Q: What are the target and the starting design?

Target, UPF0235 protein CL471_04805 from an Acidobacteriota bacterium: MSANDQRPEQIGVVDTPTGAMLSVHAVPRAGRSRVSGVRDGRVLVRLAAAPVDGDANRELIDLLSGILKTPQTRIRLVRGHSSRRKRLLIEGLSAAAVAQRLAGALVDRV

Starting minibinder: SFLRIVLRKLARHLSAAKKGDKYVEIGGRRFRIKKVRKIYRKLRKGQKLTHKEFRFFLDLLDGLDAEEEAEEAEEAEEESQ

Structure prediction before any mutation:
Amino acid sequence: MSANDQRPEQIGVVDTPTGAMLSVHAVPRAGRSRVSGVRDGRVLVRLAAAPVDGDANRELIDLLSGILKTPQTRIRLVRGHSSRRKRLLIEGLSAAAVAQRLAGALVDRV
Amino acid sequence: SFLRIVLRKLARHLSAAKKGDKYVEIGGRRFRIKKVRKIYRKLRKGQKLTHKEFRFFLDLLDGLDAEEEAEEAEEAEEESQ
């Protein structure tokens, strides 16, 4: 598969003045949290908790912190606190860096 | 891609606006057409948004998201009938 398909604009990541914004579509009823693909310009993320739940937001930030190698305090949910469609700001990383780390997580699912 | 989808939706709204309109409605919210056009052009060219422009962009995305949610709800009703 071509690595070109993992560019920021394909993964739902865009640059912001202070870092990057990631757009997520949260999918419930997973056994464990994981990044599982891209759909309609959003990163699909499977969560054990229901996506309309505060626990799901904590779970999502925790997962992204690990994948992005970035402290949770630099990852903020700015839209979709009670929605499957969520948007997060990641301070201090470019959209390209975020996309690259997310793409690495998707490839490691071999 | 994310930006391609967003740009296509914004272009459809701008194209549907009538001559003389100062505002376009996206997802039940009103936006000044000149500002929407500016964001559209900057995103298309890969130019950086200022903090103020990015906050306006987030509001545009809220409008587009509301439209998508309404479309999904309509589809679910049709399937249940």

A: The binder's first helix and the residue before it lie against target E9, V14 and D40. Its third helix runs from target P17 and M21 past target R79, R87, R42 and R85, meeting these arginines with acidic side chains. Every structure and outcome here is computed, not measured.

Q: Round 1 tries T50→S, F54→Y and E69→L. Loop residue T50 grazes target P17. In helix 3, F54 rests on target T16, P17, M21 and L89, and E69 pairs with target R85.

A: The variant is predicted to bind far worse, with no reliable placement. A hydroxyl may suit that largely nonpolar patch poorly, and leucine cannot form a salt bridge.

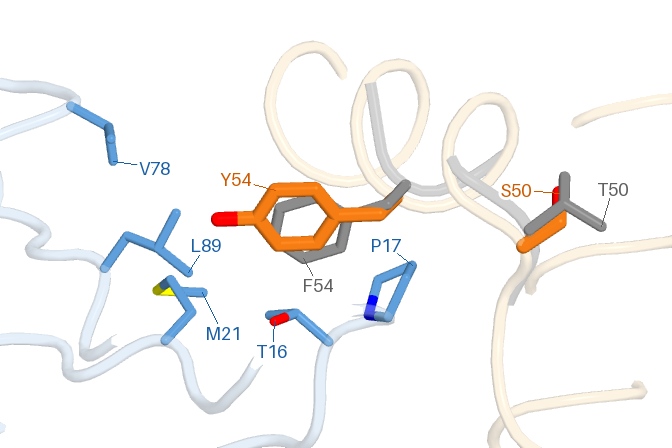
F54→Y and T50→S near target T16, P17, M21 and L89, with old side chains gray, new ones orange and target residues blue. Only one of the repeated predictions is pictured each time, with dashes for its possible hydrogen bonds; some don't hold up in repeat predictions, and the text doesn't count them.

Q: Round 2 brings S1→D, L49→F and E68→D. S1 hydrogen-bonds to target E9's backbone, loop residue L49 brushes target P17, and E68 bridges target R42 and R85.

A: Predicted binding hardly changes, so the start remains the current lead. F49 still brushes target P17, while D1 and the shorter D68 lose the hydrogen bond and salt bridges, suggesting those are dispensable.

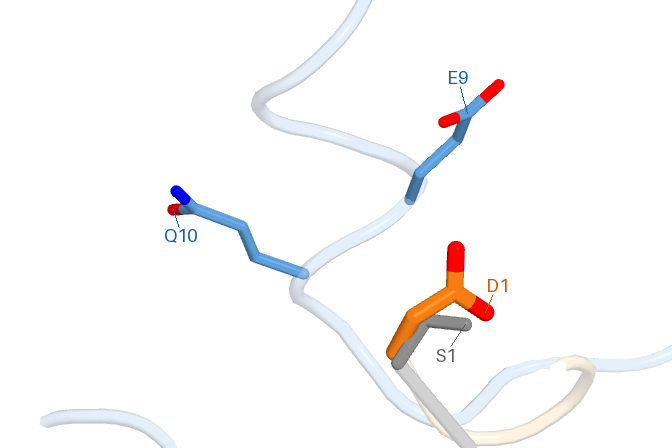
S1→D beside target E9 and Q10.

Q: What about S1→H, D62→N and E69→L in round 3? S1 touches target E9 and Q10, and the acids pair with target R79 and R85, respectively.

A: These are expected to hurt badly. No dependable pose emerges, perhaps because two charges facing arginines vanish together.

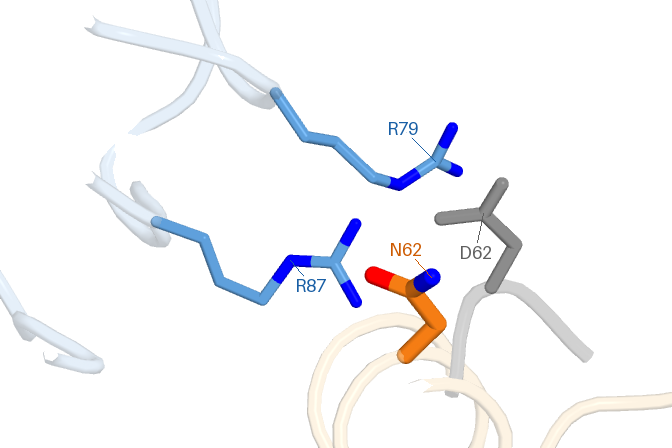
D62→N near target R79 and R87.

Q: Round 4 combines K48→L, F54→L and Q81→W. Loop residues K48 and Q81 lack steady contacts, while F54 covers the patch around target M21.

A: This is predicted to bind better and becomes the current lead. L48 settles on target D15, T16 and P17, and L54 keeps only target T16. W81 nestles among target A26, P28, P51, A56, S82, S83, R84 and K86. Burying its broad ring plausibly helps, though the mutations are not separated.

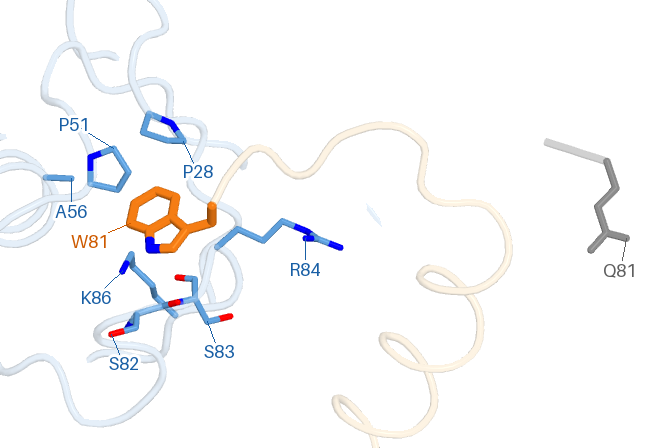
Q81→W among target P28, P51, A56 and R84, with the old binder laid onto the new pose.

Q: Round 5 has L48→P, L58→K and D59→S. L48 lies along target D15 to P17. In helix 3, L58 contacts target M21, V78 and R79, and D59 pairs with that arginine.

A: Predicted binding falls sharply, leaving no trustworthy pose. Adding a positive charge and removing a negative one beside target R79 is probably unfavorable.

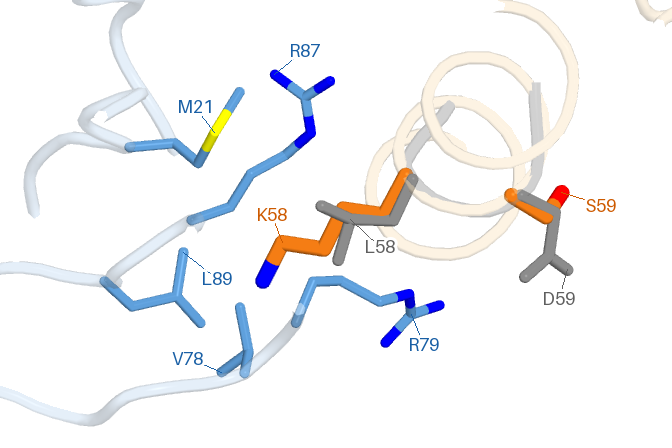
L58→K and D59→S near target M21, V78 and R79, with the variant laid onto the earlier pose.

Q: In round 6, L54→F and L58→M alter residues touching target T16 and target M21, V78 and R79, respectively. E79→Q changes a tail residue without steady contacts.

A: The combination is expected to hurt. F54 regains its patch and Q79 stays free, but M58 misses target V78, L48 loses target T16 and P17, and D59's salt bridge breaks. The larger ring may displace its neighbors.

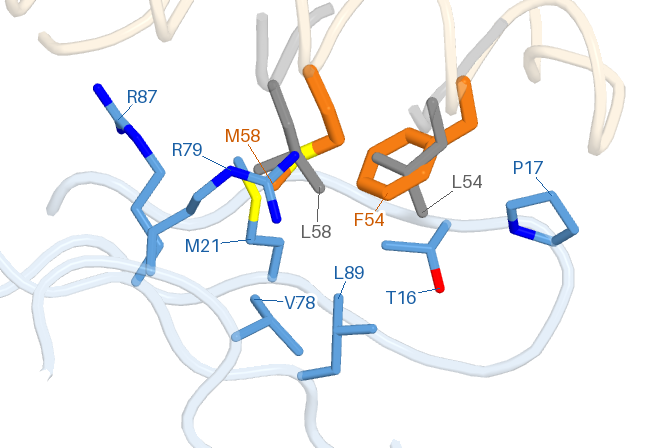
L54→F and L58→M near target T16, P17, M21 and R79.

Q: Round 7 tests F2→S, H51→M and E68→Q. F2, in helix 1, sits against target G12, V14, S23 and G41. H51, in helix 3, touches target P17, and E68 bridges target R42 and R85.

A: The prediction is far worse binding, without a credible pose. Serine would leave the ring's space largely empty, one possible cause.

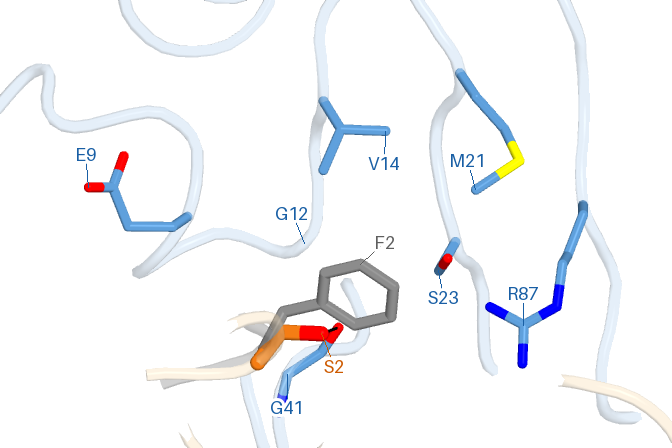
F2→S near target G12, V14, S23 and G41.

Q: And L58→W, D62→E and E79→R in round 8? L58 and D62 both meet target R79, while E79 has no steady partner.

A: They are expected to hurt severely, and no placement is convincing. Tryptophan may be too bulky, and another arginine may be repelled by this positive surface.

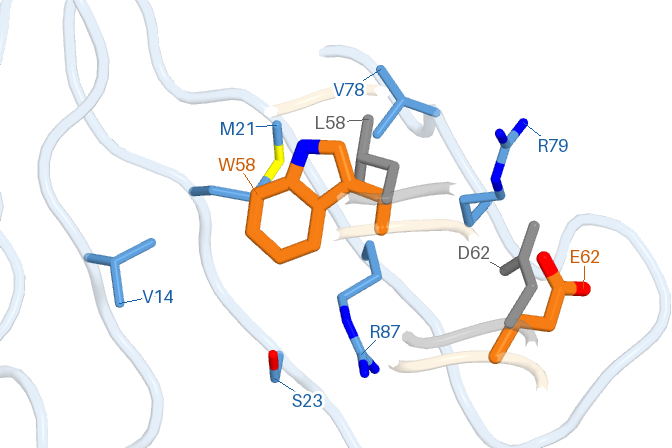
L58→W and D62→E near target M21, V78, R79 and R87.

Q: Round 9 introduces S1→T, L49→W and E68→Y, where the old residues meet target E9 and Q10, target P17, and target R42 and R85, respectively.

A: This variant is predicted to bind much worse. T1 loses the hydrogen bond, and Y68 leans on target R85 without salt bridges, but round 2 tolerated similar losses. More tellingly, W49 rests on target P17 while L48 loses its contacts, so the loop may be displaced.

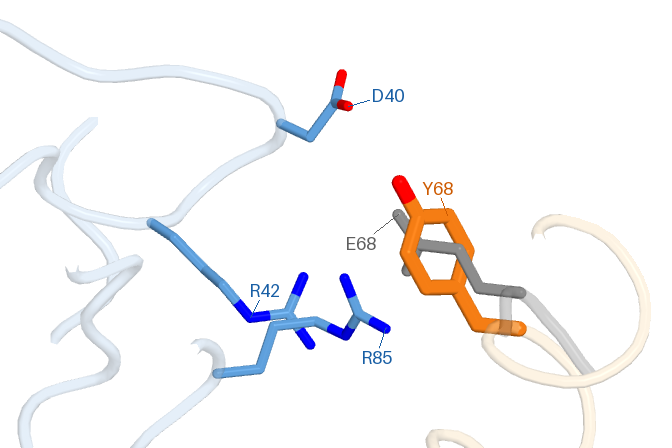
E68→Y near target D40, R42 and R85.

Q: Round 10 makes E69→S, A76→G and S80→E. E69 pairs with target R85. In the tail, A76 has no steady contact and S80 skims target R84.

A: Together they are expected to help, giving a new current lead. S69 hydrogen-bonds to target R85, while G76 and E80 have no steady partners. A polar residue may suffice at 69, unlike leucine, but the contacts do not explain the gain.

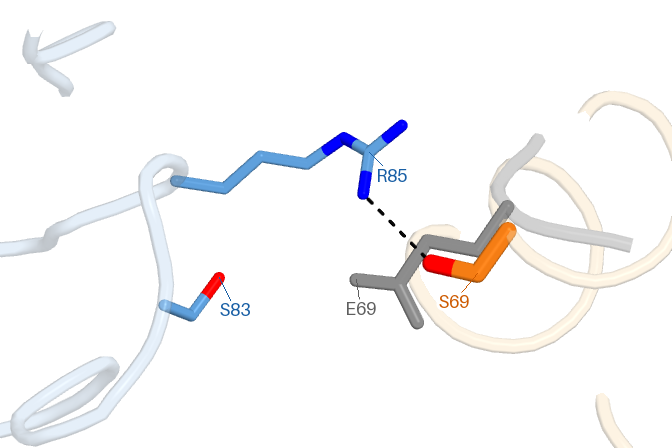
E69→S near target S83 and R85.

Q: Round 11 uses L58→W, L61→Q and E68→N. L58 now contacts target V78, R79 and R87, L61 in the same helix also touches target R87, and E68 retains its salt bridges.

A: Binding is predicted to be far worse, with the pose uncertain. The leucines probably fit against the arginines' hydrocarbon stems in a way that bulkier or polar replacements cannot.

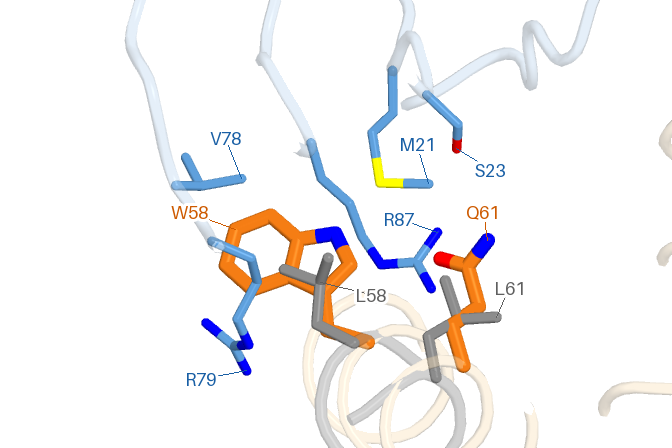
L58→W and L61→Q near target V78, R79 and R87.

Q: Round 12 changes those leucines with L58→A and L61→R, and adds L3→V in helix 1, where L3 touches target E9 and V14.

A: A large loss is predicted, again without a reliable pose. Alanine may leave a gap, and R61 would bring positive charge beside target R87.

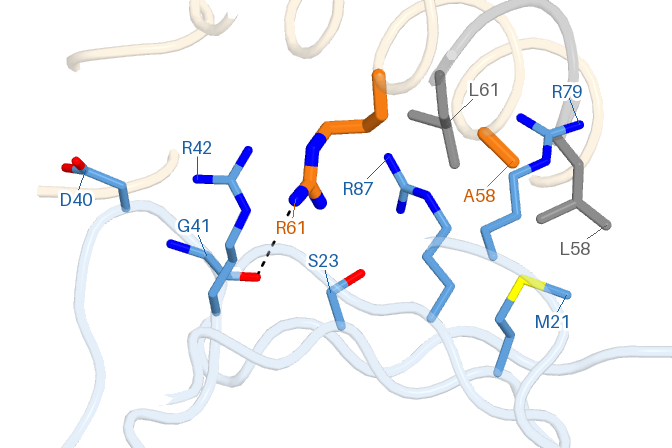
L61→R and L58→A near target R42, R79 and R87.

Q: How do I5→V, F57→L and E72→R fare in round 13? I5 rests on target D40, F57 grazes target V14 and M21, and E72, in helix 3, bridges target R84 and R85.

A: They are expected to hurt. V5 only brushes its partner, L57 loses contact, and R72 sits near target R85, where repulsion is likely. E68 also loses its bridge to that arginine.

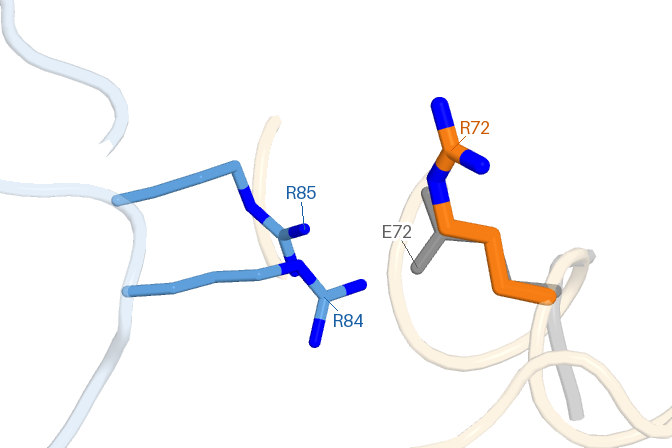
E72→R beside target R84 and R85.

Q: Round 14 takes F2→K, E72→D and E79→D. F2 lies over target G12 and V14, and both glutamates now pair with target R84.

A: This is predicted to bind far worse, and its placement is unresolved. Lysine probably replaces the ring poorly, and the shorter acids may not reach their partners.

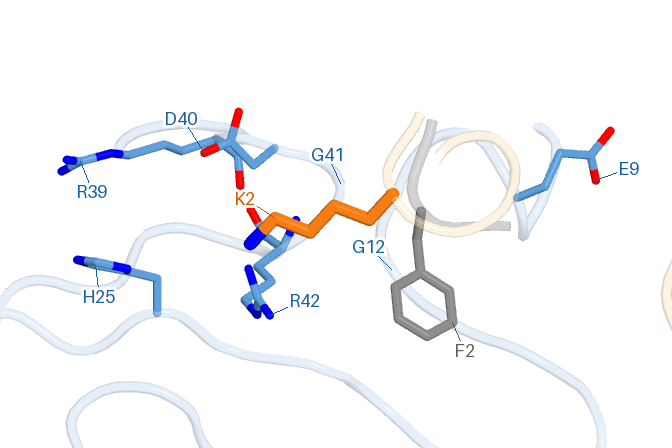
F2→K near target E9, G12 and G41, with the variant laid onto the earlier pose.

Q: Round 15 offers I5→L, L58→I and D59→L. I5 touches target D40, L58 target V78, R79 and R87, and D59 pairs with target R79.

A: Worse binding is predicted. L5 keeps its contact, but I58 trades target V78 and R87 for M21, and L59 merely skims target R79. The altered fit and lost salt bridge could both contribute.

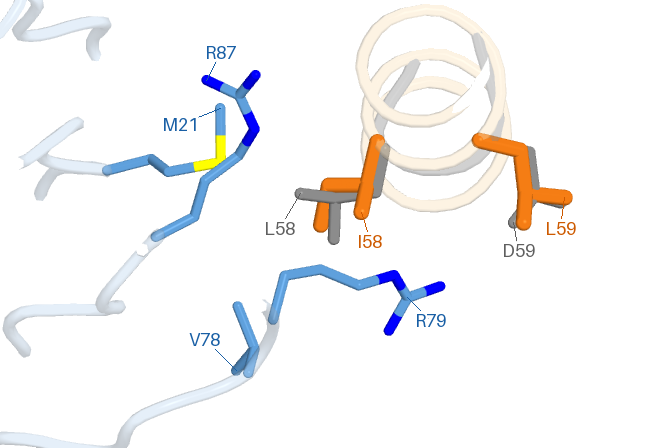
L58→I and D59→L near target M21, V78, R79 and R87.

Q: Round 16 applies L54→M, D62→E and E72→K. L54 touches target T16, D62 pairs with target R79, and E72 with target R84 and R85.

A: The set is expected to hurt greatly. M54 adds target M21 and E62 keeps its bridge, but K72 faces target R85 with like charge. That reversal is the likeliest culprit, echoing round 13.

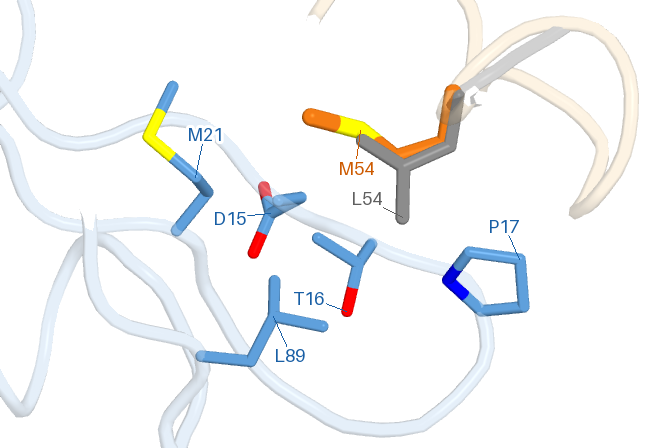
L54→M near target T16, P17, M21 and L89.

Q: Round 17 tries H51→M, R55→E and E79→Y. H51 touches target P17, R55 in helix 3 has no steady contact, and E79 pairs with target R84.

A: The result is predicted to bind better and takes over as the current lead. M51 stays on target P17, and E55 grazes target R79. Y79 lies against target R84 and hydrogen-bonds to target R39, while E80 gains target R29 and P51. A better-seated tail and less positive charge may both help.

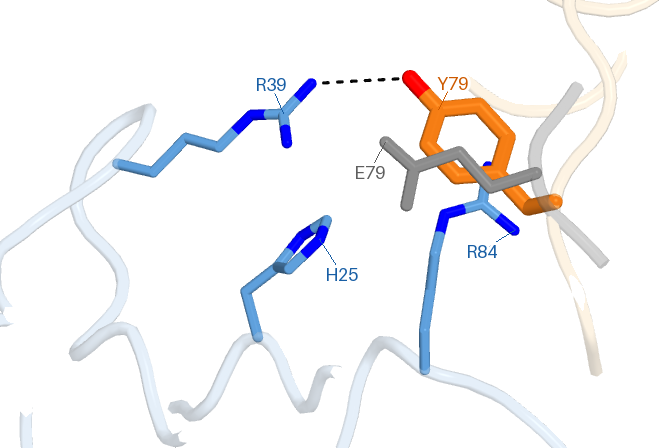
E79→Y near target H25, R39 and R84.

Q: Round 18 makes M51→F, Y79→A and W81→Q. M51 touches target P17, Y79 target R39 and R84, and W81 the pocket around target P28 and P51.

A: These are expected to hurt heavily. F51 adds target T18, but A79, E80 and Q81 all lose their hold, suggesting that the aromatic pair anchors the tail.

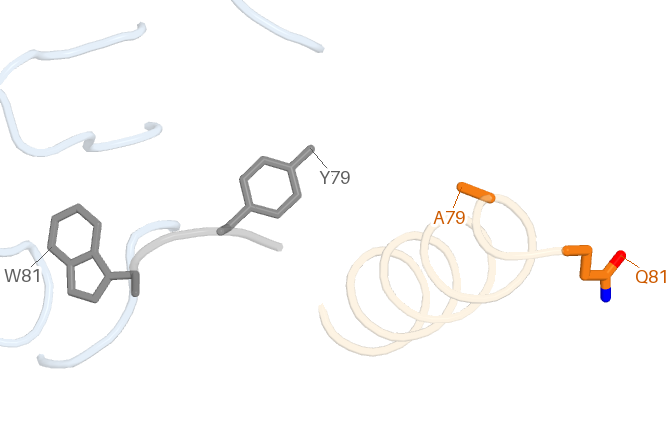
W81→Q and Y79→A, with the old binder laid onto the new pose and no target residue close enough to draw.

Q: Which design comes out best?

A: The round 17 design, which also carries the mutations from rounds 4 and 10. It is predicted to bind far better than the start, with a confidently modelled interface.

Final sequence: SFLRIVLRKLARHLSAAKKGDKYVEIGGRRFRIKKVRKIYRKLRKGQLLTMKELEFFLDLLDGLDAEESAEEAEEGEEYEW

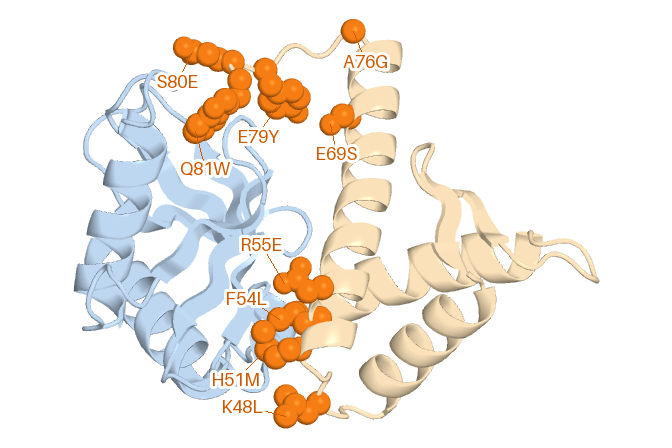
The final complex, with the target pale blue, the binder pale orange and side chains that differ from the start as orange spheres.

Q: What does this target want from a binder?

A: The predictions favor aromatic anchors at both ends: F2 over target G12 and V14, and Y79 and W81 at the target loops around R84 and P28. Between them, they favor moderately sized nonpolar residues: L48, M51 and L54 near target T16 and P17, and L58 and L61 against target R87. The target's arginines suit the binder's acids, with D59 and D62 at R79, D65 at R42 and R87, E72 at R84 and R85, and E80 at R29. Small, polar serine suits binder position 69.

They disfavor positive charges at 58, 61 or 72, replacing L58, and stripping away the aromatic anchors. Since the mutations always come in groups, each single-position preference remains an inference.